User: The target is the beta subunit of bacterial glycine--tRNA ligase, possibly just one domain, and the binder is a 90-residue minibinder.
Target sequence: MSAKDFLVELGTEELPPKALNSLGEAFLSGIEKGLKAAGLSYAAARFYAAPRRLAMLVEQLAVQQPDRTVNLDGPPLQAAFDASGNPTQAALGFAKKCGVDLQQIDKSGPKLRFSQTIAG
Starting binder: GEEEEFEALRRAAEAAAALFNRGLAKLLKEDGAKTEFEVRAERKREDGEPYYVVEFFDRGRVRARITVRLAEDWERFREFYEDRLAPYLQ
What is the site like?

Reply: It spans a target sheet and neighboring helices. The binder's third strand pairs with the target strand running from D5 to G11, its first two helices meet hydrophobic target residues such as F6, F27 and I31, and its third helix covers the sheet around L7 and Y48. All structures and effects here come from computational prediction, not measurement.

User: What does R to L at position 11 do?

Reply: Predicted affinity is essentially unchanged. In the binder's first helix, leucine keeps arginine's contact with target L40 but loses its hydrogen bond to the backbone of target G120, so that bond seems dispensable. The starting design stays.

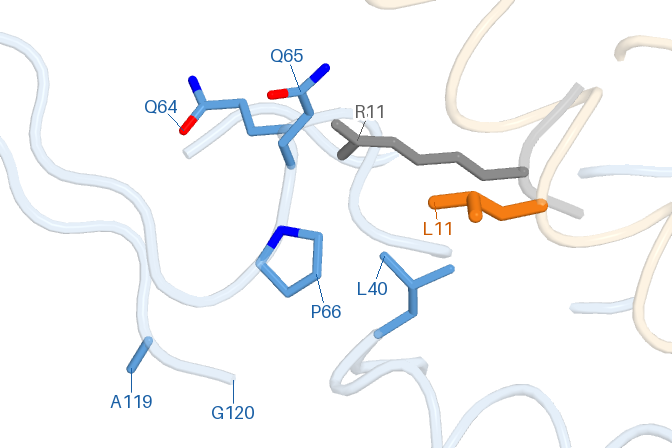
R to L at position 11 near target L40 and G120, with the old side chain gray, the new one orange and target residues blue. These views use one predicted model apiece and draw its polar contacts as dashes; some don't hold up in repeat predictions, and the text doesn't count them.

User: And V to W at position 68?

Reply: This variant ranks worse and is dropped. Valine, on the pairing strand, rests against target F6 and V8. The tryptophan variant cannot be placed reliably, so crowding by the large ring is only a plausible explanation.

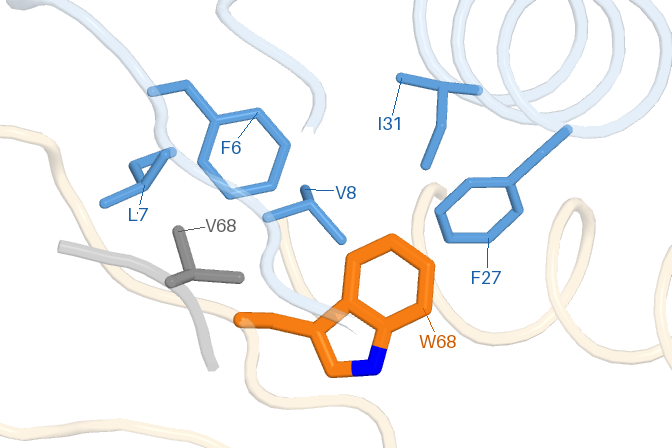
V to W at position 68, with target F6, V8 and F27.

User: How about F to E at position 77?

Reply: The predicted effect is positive, making this the best design so far. Phenylalanine in the third helix lies against target L7. Glutamate only grazes it, while binder R69 gains contact with that leucine. Removing the ring may let neighbors settle, though the contacts give no firm explanation.

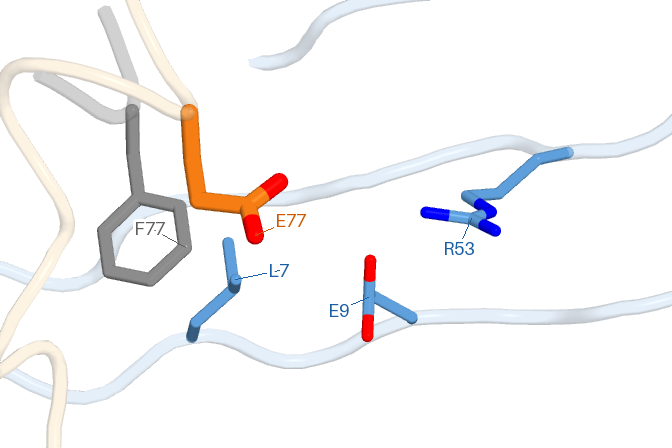
F to E at position 77, with target L7, E9 and R53.

User: What happens with L to F at position 19?

Reply: It is predicted to boost binding and is carried forward. In the best design so far, this first-helix leucine has no consistent partner, whereas phenylalanine reaches target L10, A26, F27 and L54. The ring probably fills a hydrophobic pocket between helix and sheet, although binder A71 loses contact with target F6.

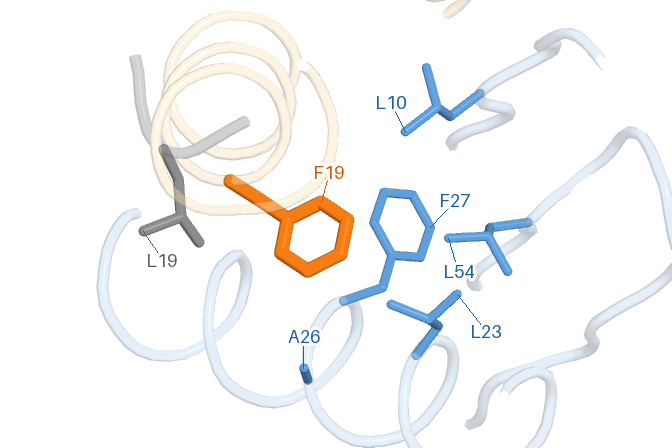
L to F at position 19, with the old binder overlaid on the new pose and target L10, A26, F27 and L54.

User: What about E to L at position 77?

Reply: The ranking holds level, so glutamate stays. Leucine restores contact with target L7, while binder Y81 loses its own. Since leucine does about as well as glutamate, the earlier gain probably owes more to removing phenylalanine than to adding charge.

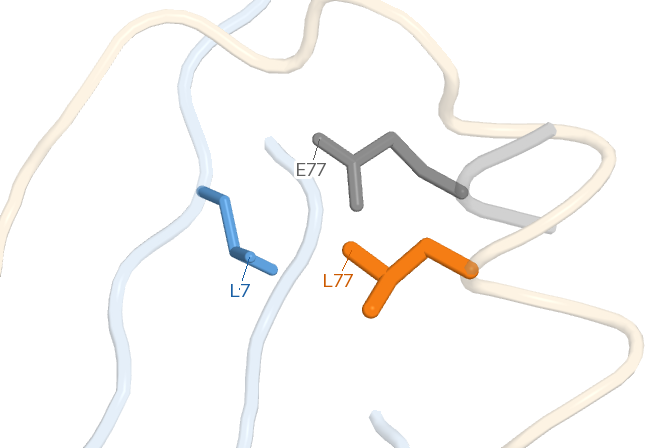
E to L at position 77, with target L7.

User: And L to R at position 28?

Reply: Predicted affinity decreases, and leucine is retained. It lies against target E13 from the second helix, but arginine forms no lasting contact, despite its complementary charge. Binder F19 also loses target L10 and L54, suggesting a disturbance that reaches the pocket.

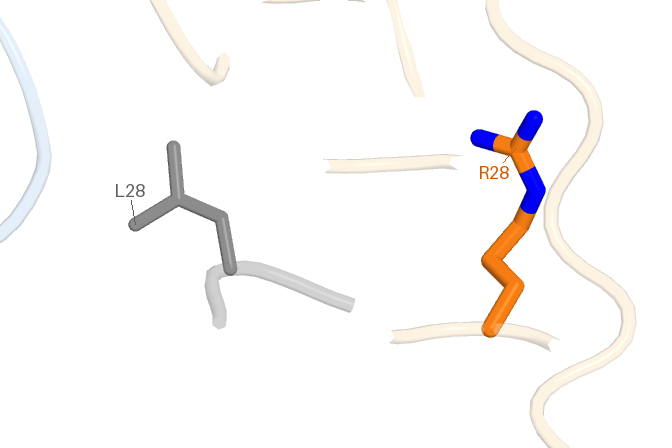
L to R at position 28, with the old binder overlaid on the new pose and no target residue near enough to draw.

User: How does R to L at position 78 fare?

Reply: The predicted effect is neutral, and it is not kept. Arginine in the third helix skims target R46 and Y48, while leucine settles against target L7 and Y48. Binder Y81 again loses L7, so one hydrophobic contact may simply replace another.

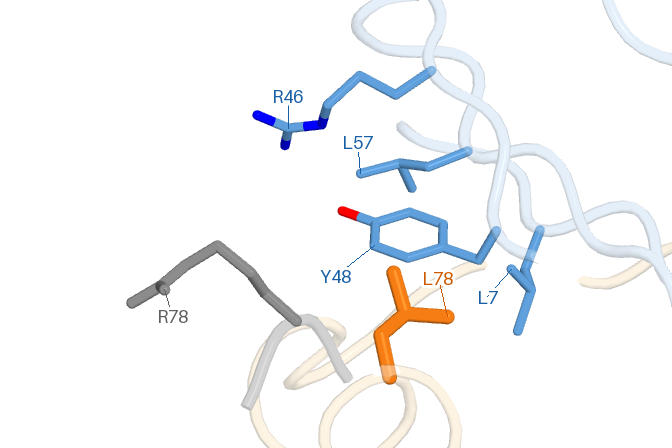
R to L at position 78, with target L7, R46 and Y48.

User: What does L to Y at position 9 do?

Reply: It ranks about the same, so leucine remains. Both side chains meet target F6 from the first helix, and the aromatic ring offers no evident advantage.

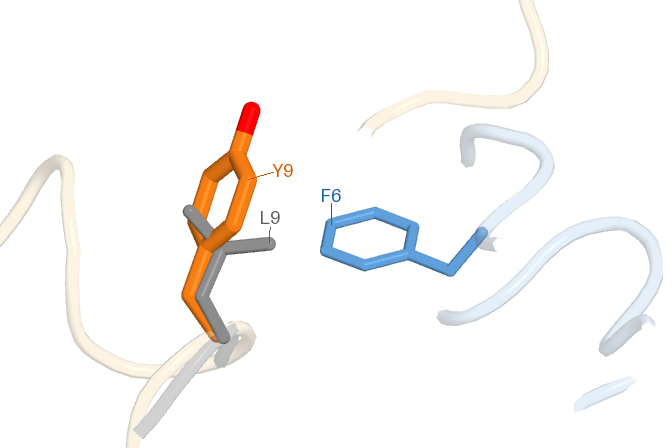
L to Y at position 9, with target F6.

User: And A to Q at position 15?

Reply: Predicted binding hardly moves, and alanine stays. Glutamine keeps this first-helix position's contact with target I31 and adds G34, but binder A16 loses I31. There appears to be room for a longer side chain, without a net benefit.

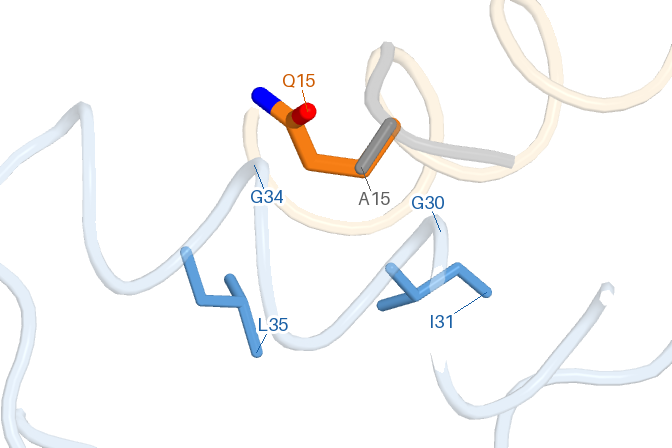
A to Q at position 15, with target I31 and G34.

User: What about L to S at position 9?

Reply: There is no appreciable predicted effect, and the mutation is left out. Serine only brushes target F6, while binder V68 and A71 gain contact with it and perhaps compensate. Position 9 seems tolerant of both size and polarity.

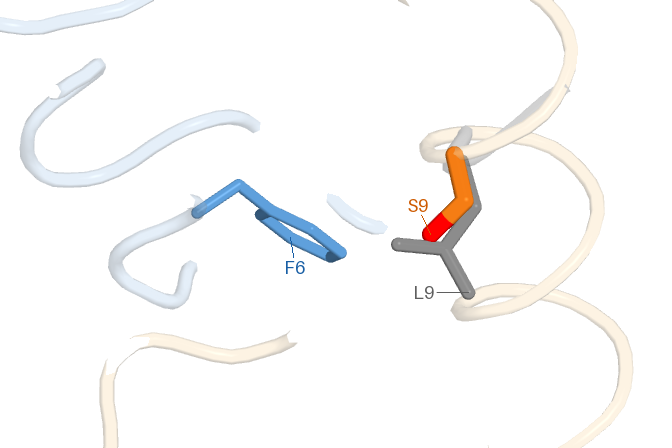
L to S at position 9, with target F6.

User: How about E to V at position 5?

Reply: Predicted affinity holds steady, so glutamate is retained. Near the start of the first helix, a salt bridge with target K4 gives way to hydrophobic contacts with target L40, L61 and V63. Elsewhere, binder E77 comes near the like-charged target E9. The gains and losses may cancel.

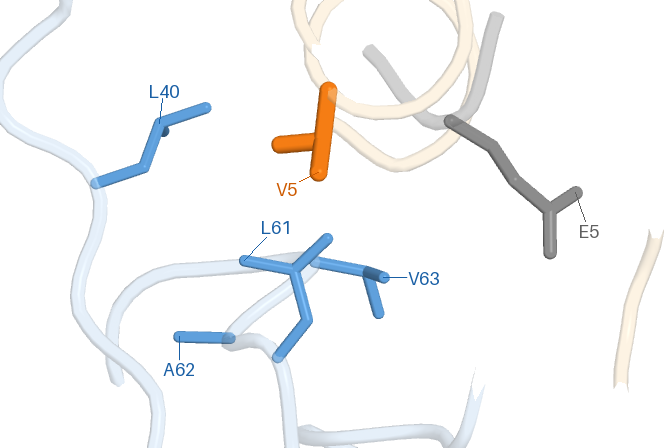
E to V at position 5, with the old binder overlaid on the new pose and target L40, L61 and V63.

User: What happens with W to L at position 74, L to F at position 85 and L to R at position 89 together?

Reply: Predicted affinity increases, and all three enter the best design so far. In the third helix, L74 keeps tryptophan's contact with target L57 and adds D5 and E59. F85 keeps target Y48, A49 and A50 and adds R53. Loop position 89 has no stable partner before or after.

Binder R78 also gains a salt bridge with target E59, and binder E77 reaches target L57. The helix may fit the sheet more closely, but no single mutation can be credited.

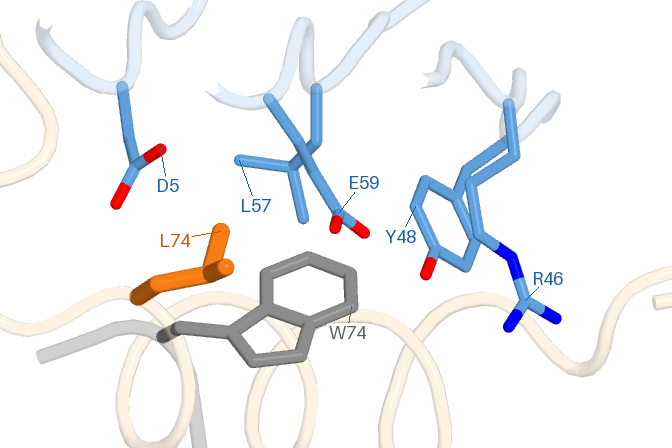
W to L at position 74, with target D5, L57 and E59.

User: And R to E at position 22?

Reply: The ranking is much the same, and arginine stays. At the end of the first helix it only grazes target G30, and glutamate makes no persistent contact. The position is probably too peripheral for its charge to matter.

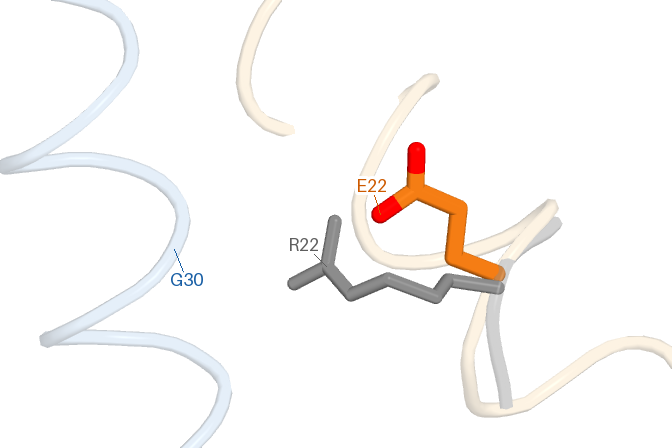
R to E at position 22, with target G30.

User: What about L to V at position 24, E to R at position 75 and P to T at position 87?

Reply: The predicted effect is strongly negative, and none is kept. Leucine in the second helix nestles among target L10, L15 and L23, which the shorter valine scarcely reaches. Positions 75 and 87 do not engage the target in either form. Lost hydrophobic packing is a plausible cause, but the other mutations could affect the binder's fold, and none is isolated.

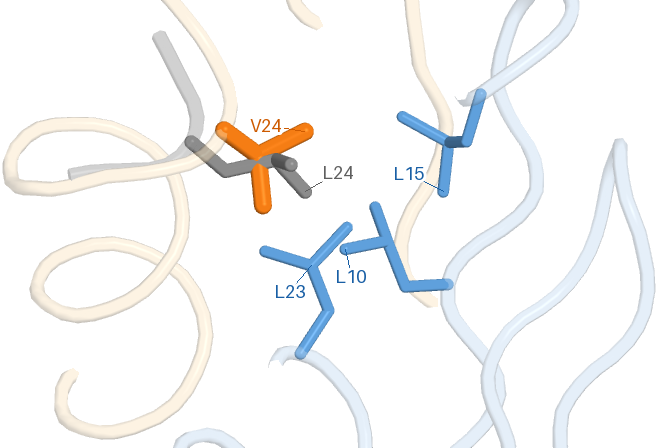
L to V at position 24, with target L10, L15 and L23.

User: How do L to F at position 27, R to Y at position 61 and A to H at position 71 fare together?

Reply: They are predicted to diminish binding greatly and are discarded. In the second helix, F27 keeps target L23 and adds P16. On the third strand, Y61 gives up arginine's salt bridge with target E13. In the following loop, H71 retains the backbone hydrogen bond to target D5 but loses alanine's packing there, and binder L74 loses target E59. Lost charge pairing or added bulk could be responsible, but their effects cannot be separated.

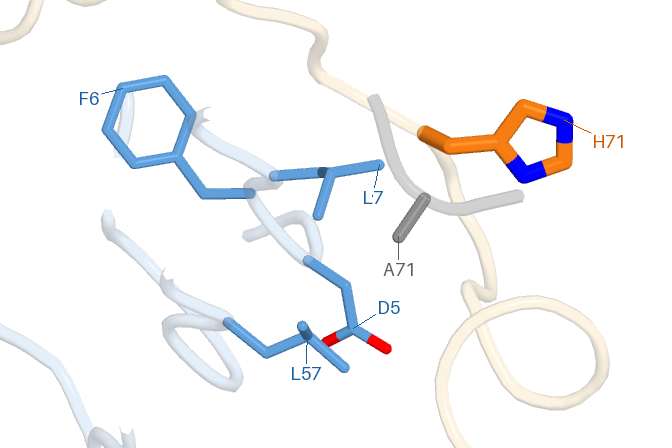
A to H at position 71, with target D5, F6, L7 and L57.

User: And R to K at position 63?

Reply: Predicted affinity is about equal, and arginine remains. On the third strand, lysine preserves the packing and salt bridge with target E13, though a backbone hydrogen bond with target T12 disappears. Either positive side chain seems adequate.

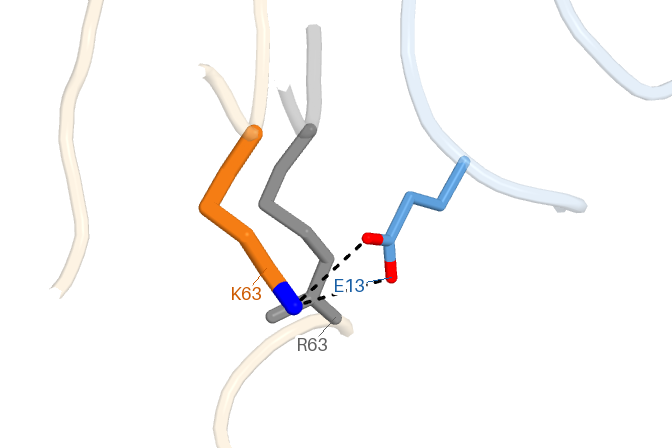
R to K at position 63, with target E13.

User: What does A to G at position 12 do?

Reply: The variant ranks worse and is set aside. Alanine lightly contacts target V8 and L35, glycine only L35, and binder Y81 loses target R53. These small changes explain little, but glycine's flexibility may destabilize the first helix.

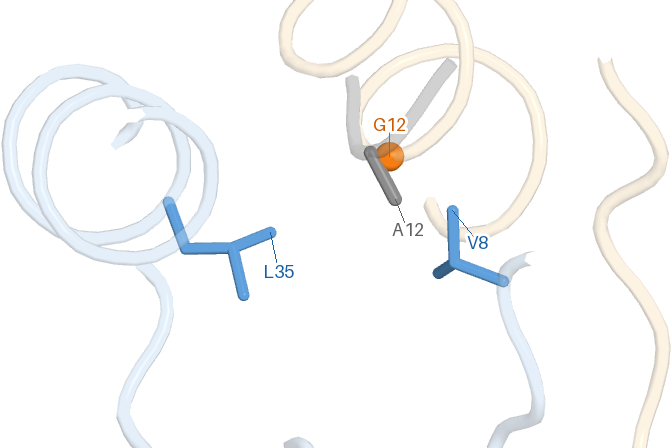
A to G at position 12, with target V8 and L35.

User: Which design is best overall?

Reply: It is the one carrying F19, L74, E77, F85 and R89. It ranks far better than the start, with a confidently predicted interface.
Final binder: GEEEEFEALRRAAEAAAAFFNRGLAKLLKEDGAKTEFEVRAERKREDGEPYYVVEFFDRGRVRARITVRLAEDLEREREFYEDRFAPYRQ

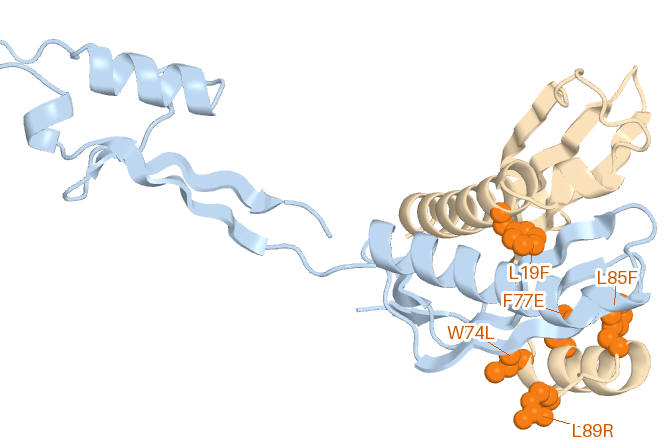
The final complex, with the target pale blue, the binder pale orange and side chains that differ from the start as orange spheres.

User: What does this target want from a binder?

Reply: The predictions favor a strand paired through the backbones of binder positions 65, 67, 69 and 71, flanked by hydrophobic packing. Phenylalanine at 19 suits the pocket around target L10 and F27, valine suits 68, and alanine suits 12. Less certainly, they favor leucine at 24 and positive side chains at 61 and 63, facing target E13.

Across the sheet, binder Y81 and E82 hydrogen-bond to target E9 and Y48, respectively, though neither is varied. L74 and F85 are supported only as a group with R89. Position 77 does better with glutamate, or comparably leucine, than with phenylalanine. Binder positions 5, 9, 11, 15, 22 and 78 tolerate the substitutions tried.

The predictions disfavor tryptophan at 68, arginine at 28, glycine at 12 and, most strongly, the combinations of V24, R75 and T87 and of F27, Y61 and H71.